Biochemist: The target is an acylphosphatase from Oleidesulfovibrio: MKSLHLIVTGNVEQGYFLAWVYDHAVVLGLNGWVRRIETGRAELLAQGNDGGLEKLKVLLKQGGPATGILDVKAAWIDYDTVYDGFEMR

The starting antibody Fv, numbered sequentially along each chain, is: VH: DVQLVESGGGLVQPGGSRKLSCSASGFTISKSEMHWVRQAPEKGLEWVAYISLGEGFVYYADTVKGRFTISRDDPKNTLFLQMTSLRSEDTAMYYCVRNRRFANGESSYFWGQGTTLTVSS VL: DIVMTQATSSVPVTPGESVSISCRSSKSLQLANGNAPLYWFLQRPGQSPQLLIYRASNRYSGVPDRFSGSGSGTAFTLTISRLEAEDVGVYYCMQDSEAPYTFGAGTKLELK

Modelled complex:
């Protein structure tokens, strides 16, 4: 229900960015998905407890897998799809 | 049931402006990816613009960047395409398209019936 | 931009036959988890496009099982077994791996 929508700008084209997000989302007990939408931009929709969601947002704003993240736009949304796992899409 | 109804097409002179509308029902527009896709006469499909769910990040094809603006009015559940500096190559059927990404991995691209724009002198 | 190529523009068909339609991408659509964001749409005469296949090989809900998708990486195929007269129209492949999202030029199936 309460969901975090993120747009991440920077070096997200490396093969490891999506896998990094996947691995951290699983460790934090989060559900949802991550996808690349264009050169230098990725989109996430994440669901879970507020602590896990905030930690994921902080990790991304601090640079994610590397210091190549330039910007993280985040919005809380009332989303009507409930995910039961986290997936790279 | 999900329904998308486009409107606002018609005949426009080169250099002119036009605003297309897409009324959505059966779902909340801000909770879906919304797109405009066009099809020129006797040609294939060309993606035009995208607005993300939530706060509405926007994205444009290079062929329309700087001339077209995608937007939505969430209280009215309506998607728009504001077009300016229209050219003859903008002549097409314009489709409003919804994508929803389901939990089972399914991605549902649902298309409206389209509205025709003709740019001609 | 990722270029989507459907080399065949038109195929004359007879009901009951099997038909395959090819689509190639200019770069790999393969994700690390093995999925590919590749879609197939059918546009019947006078109608808007409708989704047939998502993620290269998955039938969308309500699509008959005579439609199947296959392929990975840069090469994809839509197969229609035991074709019916209602299957005529233009078939498009599309990628949503990265913007701009791009379509193939289309492959038209026509009764002969």
């Amino acid at each position: 229900m309460k969901s975090l929508h993120l747009i991440v700008t920077g070096n997200v084209e490396q093969g490891y960015f999506l896998a990094w997000v996947y691995d951290h989302a699983v460790v934090l007990g989060l559900n949802g998905w991550v996808r690349r939408i264009e050169t230098g931009r990725a989109e996430l929709l994440a669901q879970g407890n507020d602590g896990g969601l905030e930690k994921l947002k902080v990790l991304l704003k601090q640079g994610g897998p590397a210091t190549g993240i330039l910007d993280v736009k985040a919005a809380w949304i009332d989303y009507d799809t409930v995910y039961d796992g986290f997936e790279m899409r | 049931d999900v329904q998308l109804v486009e409107s606002g097409g018609g005949l426009v002179q080169p250099g002119g402006s036009r605003k297309l509308s897409c009324s959505a029902s059966g779902f909340t527009i801000s909770k879906s990816e919304m797109h405009w896709v066009r099809q020129a006469p006797e040609k294939g499909l060309e993606w035009v613009a995208y607005i993300s769910l939530g706060e509405g990040f926007v994205y444009y094809a290079d062929t329309v960047k700087g001339r077209f603006t995608i937007s939505r009015d969430d209280p009215k559940n309506t998607l728009f395409l504001q077009m300016t500096s229209l050219r003859s190559e903008d002549t097409a059927m314009y489709y409003c398209v919804r994508n929803r990404r389901f939990a089972n991995g399914e991605s549902s691209y649902f298309w409206g019936q389209g509205t025709t724009l003709t740019v001609s002198s | 931009d990722i270029v989507m190529t459907q080399a065949t523009s038109s195929v004359p068909v007879t009901p009951g036959e099997s038909v395959s339609i090819s689509c190639r991408s200019s770069k790999s659509l393969q994700l690390a988890n093995g999925n590919a964001p590749l879609y197939w749409f059918l546009q019947r005469p006078g109608q808007s496009p409708q989704l047939l296949i998502y993620r290269a090989s998955n039938r969308y809900s309500g699509v008959p099982d005579r439609f199947s998708g296959s392929g990975s990486g840069t090469a994809f195929t839509l197969t229609i077994s035991r074709l019916e007269a209602e299957d005529v129209g233009v078939y498009y492949c599309m990628q949503d791996s990265e913007a701009p999202y791009t379509f193939g030029a289309g492959t038209k199936l026509e009764l002969k």

Structural biologist: All structures and binding outcomes here are computed, and none has been checked by experiment.

Biochemist: What's the predicted outcome of heavy-chain Y50K with R100Q?

Structural biologist: A reduction. In the baseline, heavy-chain Tyr50 hydrogen-bonds to target Glu43, while Arg100 makes a salt bridge with target Asp80 and a hydrogen bond to Thr81. Glutamine lacks that charge, but the variant cannot be placed reliably, so the cause is open.

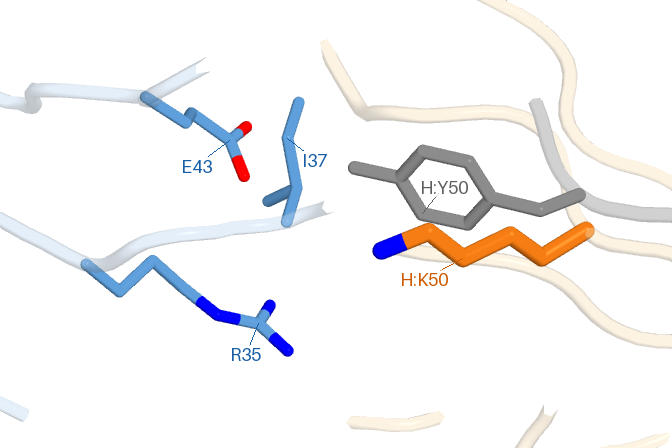
Heavy-chain Y50K near target Arg35, Ile37 and Glu43, with the old side chain gray, the new one orange and target residues blue. In every panel, a dashed line is a polar contact in that particular model; some don't hold up in repeat predictions, and the text doesn't count them.

Biochemist: Is heavy-chain G105S with light-chain Y101W a predicted gain, loss or neutral?

Structural biologist: A loss. Heavy-chain Gly105 grazes target Glu87 and Arg89, and light-chain Tyr101 hydrogen-bonds to target Arg35. Both swaps add bulk, but without a dependable pose, crowding is only a guess.

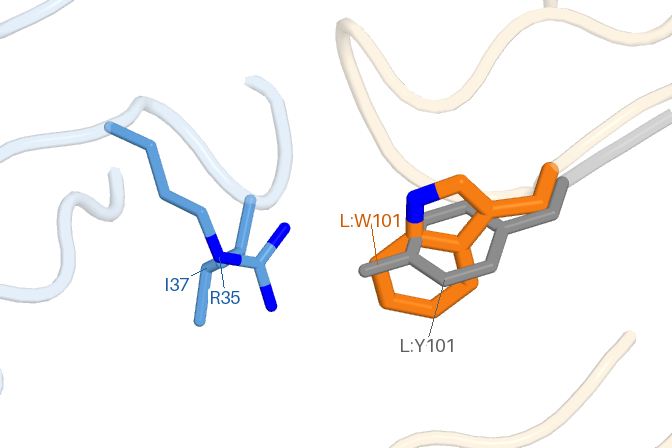
Light-chain Y101W beside target Arg35 and Ile37.

Biochemist: Evaluate heavy-chain Y50K with light-chain L31I: better, worse or equivalent?

Structural biologist: A worse binder, as modelled. The swaps replace the tyrosine bonded to target Glu43 and the leucine resting against target Arg89. The pose is again uncertain, and neither swap is tested alone.

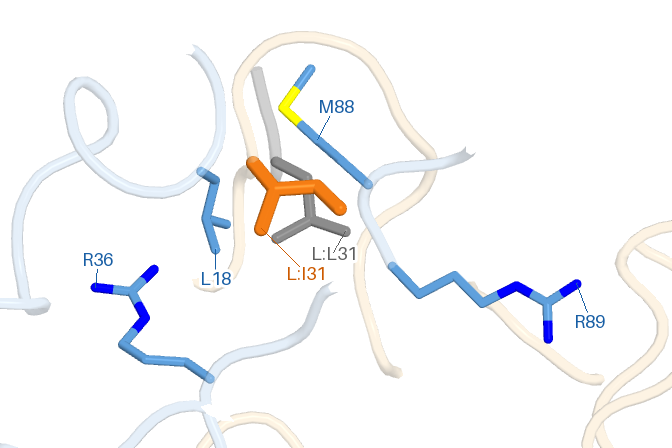
Light-chain L31I with target Leu18, Arg36, Met88 and Arg89.

Biochemist: Which way, if any, would light-chain S97T with Y101F move binding?

Structural biologist: Downward, in the prediction. Light-chain Ser97 only brushes target Arg36 and Ile37, and phenylalanine lacks the hydroxyl that Tyr101 offers target Arg35. No trustworthy pose shows which matters.

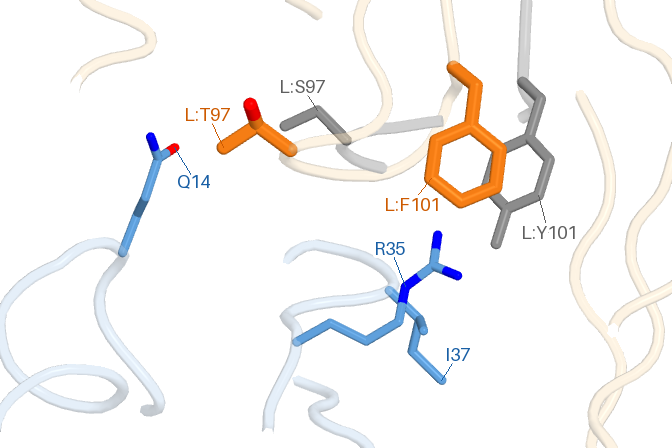
Light-chain Y101F and S97T with target Gln14, Arg35 and Ile37.

Biochemist: Is heavy-chain R101F expected to increase affinity?

Structural biologist: Yes, a large increase is expected. This CDR-H3 arginine lies against target Trp33 and Arg35, close to the latter's like charge. Phenylalanine keeps the backbone hydrogen bond to target Tyr83 and nestles among Trp33, Tyr83, Glu87 and Arg89. Heavy-chain Glu33 also gains a salt bridge to target Arg89. Less repulsion and better packing probably outweigh two lost hydrogen bonds, from heavy-chain Phe102 to target Arg89 and light-chain Tyr101 to target Arg35. This becomes the baseline.

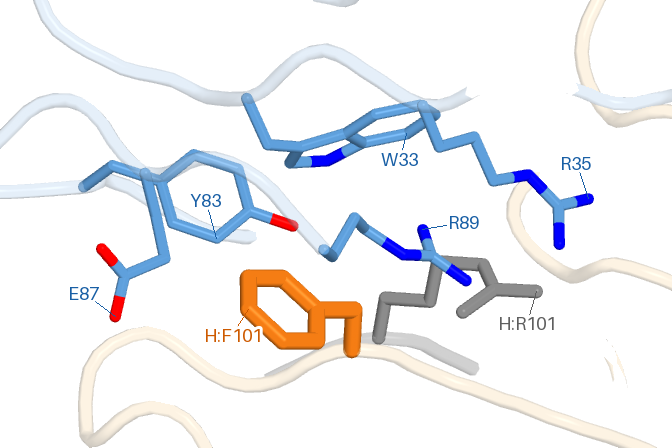
Heavy-chain R101F among target Trp33, Arg35, Tyr83, Glu87 and Arg89.

Biochemist: What's the computed outcome of light-chain Y101I?

Structural biologist: A reduction. The tyrosine now only skims target Arg35 and Ile37, and isoleucine makes no lasting contact. Light-chain Asp96 gains a salt bridge to target Arg35, but light-chain Glu98 loses one to target Arg36, and light-chain Ala99 loses its backbone bond to target Ile37. The ring may help position CDR-L3.

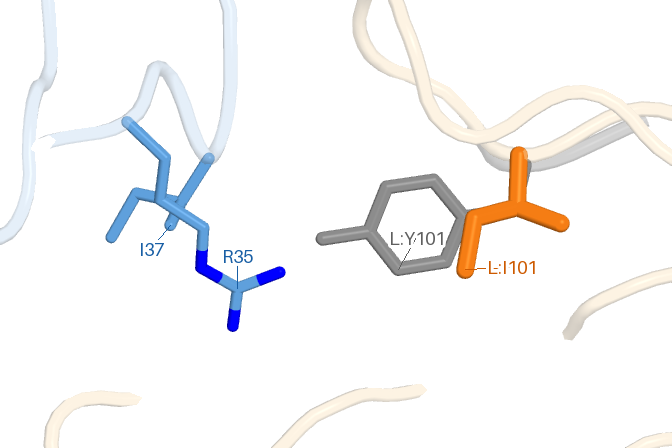
Light-chain Y101I beside target Arg35 and Ile37.

Biochemist: Label heavy-chain F101N with S108T as gain, loss or neutral.

Structural biologist: A large predicted loss. Asparagine keeps the backbone bond to target Tyr83 and touches Arg89, but gives up the packing against Trp33, Tyr83 and Glu87. Neither residue at heavy-chain 108 holds a target contact, so the missing ring is the likelier cause.

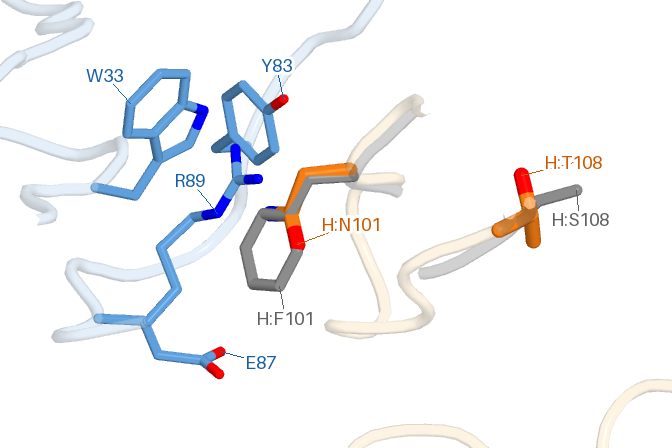
Heavy-chain F101N and S108T with target Trp33, Tyr83, Glu87 and Arg89.

Biochemist: And heavy-chain F57Y with Y59I: better, worse or equivalent?

Structural biologist: A far better binder, by prediction. In CDR-H2, Phe57 contacts only target Ile7. Tyrosine adds Ile37, Glu38 and Arg41, hydrogen-bonding to the last two. Heavy-chain Ile59 keeps its predecessor's contact with target Glu38 and adds nonpolar Ile37. Light-chain Tyr101 gains a bond to target Ile37's backbone, though light-chain Arg55 loses its salt bridge to target Glu87. Both swaps enter the baseline, and their contributions can't be separated.

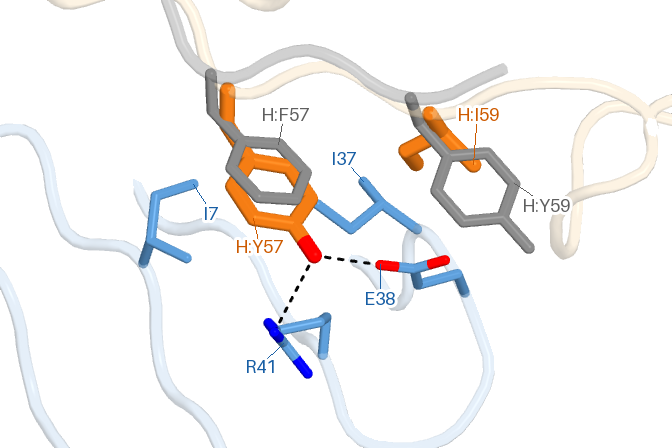
Heavy-chain F57Y and Y59I with target Ile7, Ile37, Glu38 and Arg41.

Biochemist: In what direction would heavy-chain F101Y with light-chain A32M move binding?

Structural biologist: It stays about level in the model. Tyrosine preserves the ring contacts with target Trp33, Tyr83 and Arg89, though not Glu87, while the light-chain swap trades target Met88 for Ala19. Either ring seems to fit, and the baseline stands.

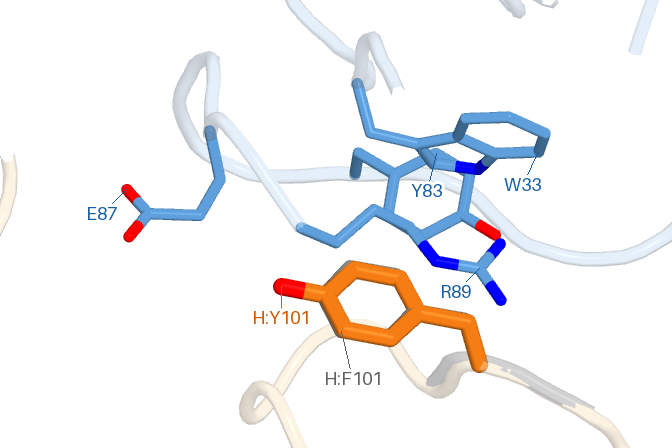
Heavy-chain F101Y among target Trp33, Tyr83, Glu87 and Arg89.

Biochemist: Should we expect higher affinity from heavy-chain G54S with I59Y?

Structural biologist: No, a large decrease is expected. Serine presses more closely on target Ile77 than glycine does, and the restored tyrosine touches target Glu38 but not Ile37. Light-chain Tyr101 loses its bond to target Ile37, and heavy-chain Leu53 leaves target Trp33. Isoleucine may suit this patch better, though serine could also disturb the loop.

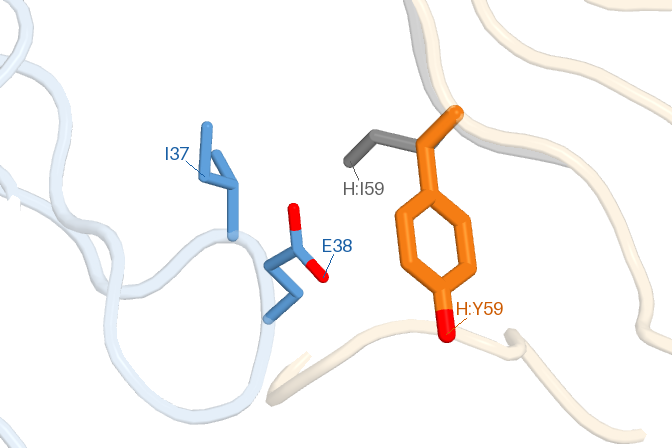
Heavy-chain I59Y beside target Ile37 and Glu38.

Biochemist: What's the binding outcome of heavy-chain Y50F with F102W?

Structural biologist: A predicted improvement. Heavy-chain Phe50 gives up tyrosine's hydrogen bonds to target Arg35 and Glu43, and Trp102, like the phenylalanine before it, only grazes target Thr81 and Tyr83. Those contacts don't explain the gain. Elsewhere, heavy-chain Lys31 and Arg100 gain hydrogen bonds to target Tyr79, and light-chain Asn33 gains one to target Glu87, so the interface may settle differently. Both swaps carry forward.

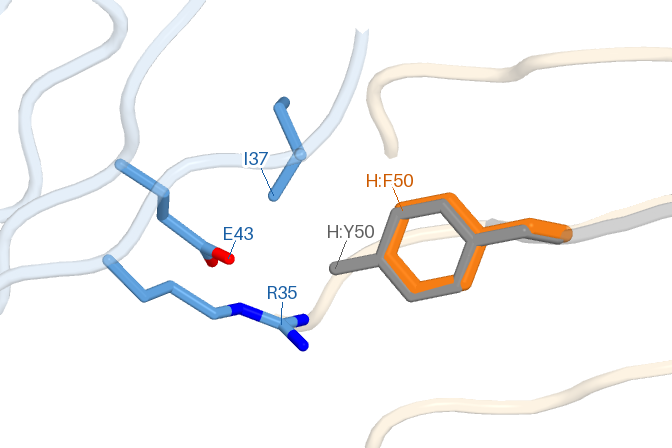
Heavy-chain Y50F near target Arg35, Ile37 and Glu43.

Biochemist: Gain, loss or neutral for heavy-chain F101S with light-chain S97D?

Structural biologist: A large computed loss. The swaps remove the ring against target Trp33, Glu87 and Arg89, and the serine hydrogen-bonded to target Arg36. A small polar residue probably leaves the ring's space unfilled, but the pose is too uncertain to tell.

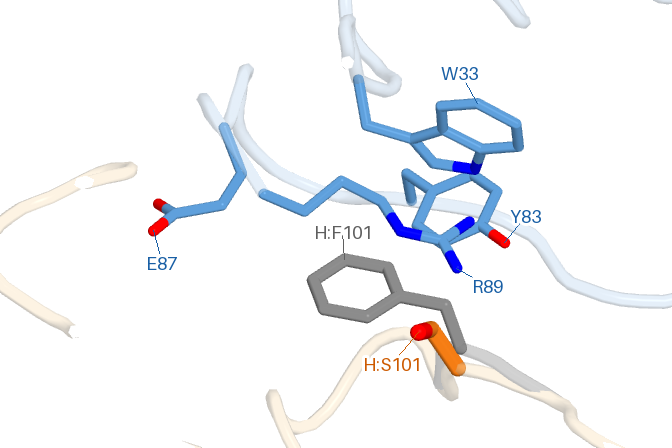
Heavy-chain F101S laid onto the earlier design's pose, with target Trp33, Tyr83, Glu87 and Arg89.

Biochemist: Evaluate heavy-chain K31W against the baseline.

Structural biologist: A much worse binder, as modelled. Tryptophan still touches target Tyr79 and Asp80 and bonds to Asp78's backbone, but this CDR-H1 position loses its backbone bond to Tyr79. Despite some new contacts elsewhere, heavy-chain Glu33 loses target Arg89, and heavy-chain Leu53 loses target Trp33 and Tyr79. A flexible, positive lysine probably suits this acidic stretch better than a bulky ring.

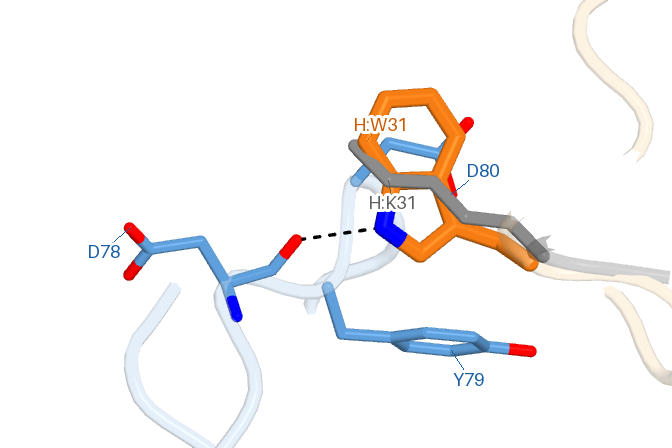
Heavy-chain K31W beside target Asp78, Tyr79 and Asp80.

Biochemist: Where would heavy-chain F50T with L53Q move binding?

Structural biologist: Sharply downward, the prediction says, and into a different pose. Threonine drops the faint contact with target Arg35. Heavy-chain Leu53 sits against target His5, Trp33 and Tyr79, whereas glutamine meets Ile37 instead. Losing a nonpolar anchor among those rings may be responsible, though either swap could contribute.

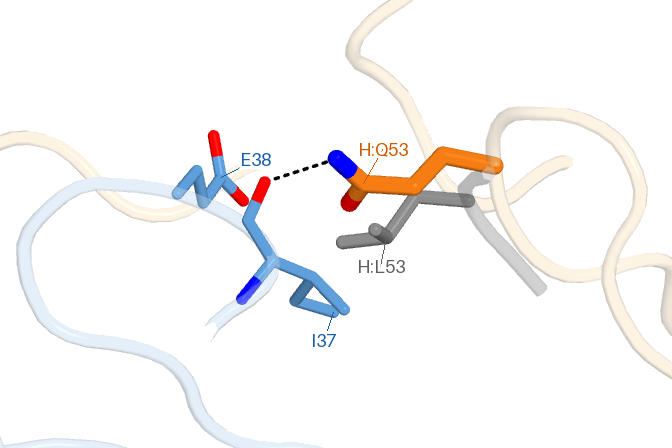
Heavy-chain L53Q with target Ile37 and Glu38, the old binder laid onto the new pose.

Biochemist: Is light-chain D96K with Y101L expected to raise affinity?

Structural biologist: No, a steep drop is expected. Aspartate lightly touches target Arg35 and Arg36, while lysine brings a like charge near Arg35 and Arg89. Leucine loses tyrosine's bond to target Ile37's backbone. Heavy-chain Glu33's bridge to target Arg89 also goes, as do light-chain bonds to target Glu87 and Met88. Repulsion and the missing tyrosine are both plausible causes.

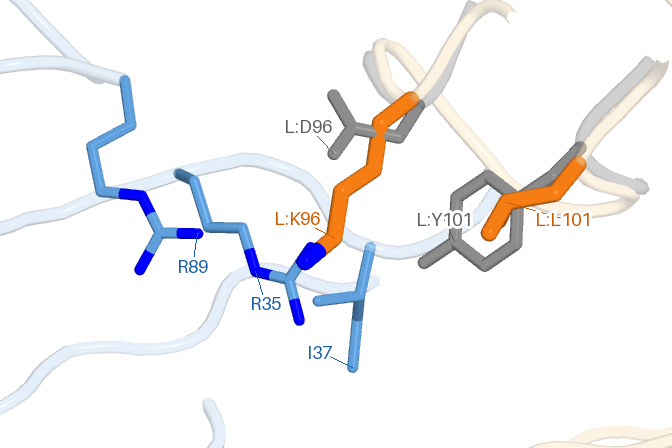
Light-chain D96K and Y101L with target Arg35, Ile37 and Arg89.

Biochemist: What's the predicted outcome of light-chain S97A?

Structural biologist: No meaningful shift. Alanine loses serine's hydrogen bond to target Arg36, and light-chain Glu98 slips off target Glu38, so those contacts appear dispensable. The baseline keeps serine.

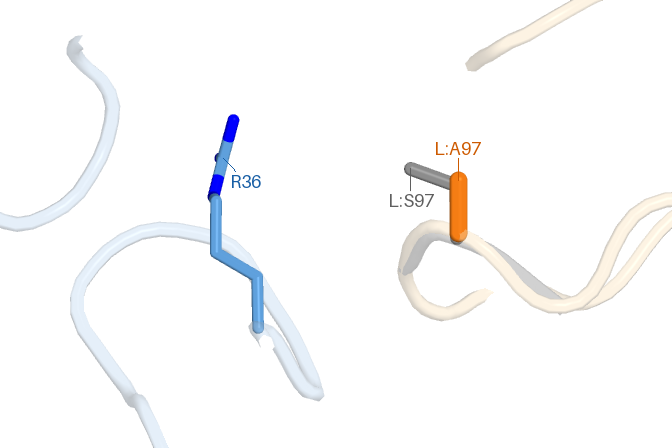
Light-chain S97A beside target Arg36.

Biochemist: How would you label heavy-chain F101D with light-chain E98I?

Structural biologist: A large predicted loss, with a shifted pose. Isoleucine keeps the contact with target Glu38 and removes a like charge near Glu13. Aspartate forms a salt bridge to target Arg89, but the ring's packing and the backbone bond to Tyr83 vanish, along with heavy-chain Glu33's own bridge to Arg89. The new charge pair seems a poor substitute for the ring.

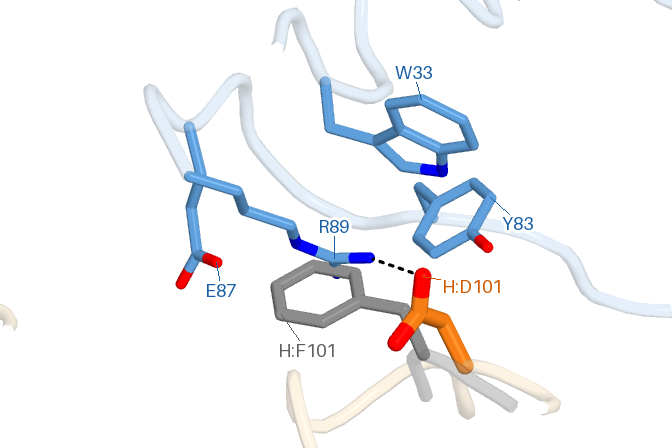
Heavy-chain F101D among target Trp33, Tyr83, Glu87 and Arg89.

Biochemist: Which design comes out best overall?

Structural biologist: The one with heavy-chain Y50F, F57Y, Y59I, R101F and F102W, predicted to bind far better than the start, with a confident interface: VH: DVQLVESGGGLVQPGGSRKLSCSASGFTISKSEMHWVRQAPEKGLEWVAFISLGEGYVIYADTVKGRFTISRDDPKNTLFLQMTSLRSEDTAMYYCVRNRFWANGESSYFWGQGTTLTVSS VL: DIVMTQATSSVPVTPGESVSISCRSSKSLQLANGNAPLYWFLQRPGQSPQLLIYRASNRYSGVPDRFSGSGSGTAFTLTISRLEAEDVGVYYCMQDSEAPYTFGAGTKLELK

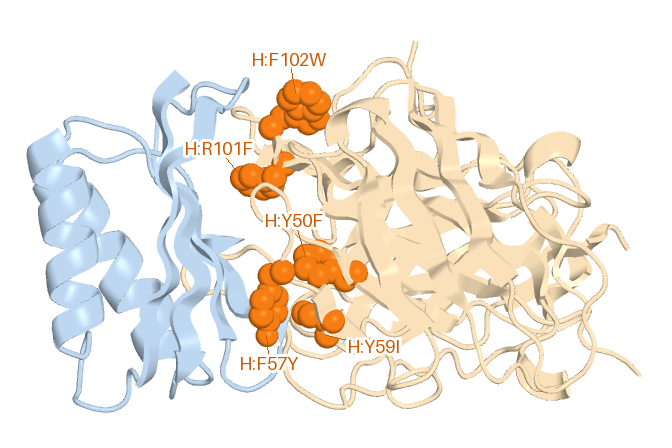
The final complex, with the target pale blue, the binder pale orange and side chains that differ from the start as orange spheres.

Biochemist: So what does this target want from a binder?

Structural biologist: The predictions favor an aromatic ring at heavy-chain 101, against target Trp33 and Arg89, and the lysine at heavy-chain 31, beside target Asp78 to Asp80. With less certainty, because the swaps are paired, they favor heavy-chain Tyr57 bonding to target Glu38 and Arg41, Ile59 against target Ile37, and nonpolar Leu53 among the target's rings. Light-chain Tyr101 looks worth keeping, as do heavy-chain Glu33, paired with target Arg35 and Arg89, and heavy-chain Arg100, paired with target Asp80. The hydroxyls at heavy-chain 50 and light-chain 97 appear optional. The predictions disfavor added positive charge near target Arg35 and Arg89, small polar residues at heavy-chain 101, and a bulky ring at heavy-chain 31.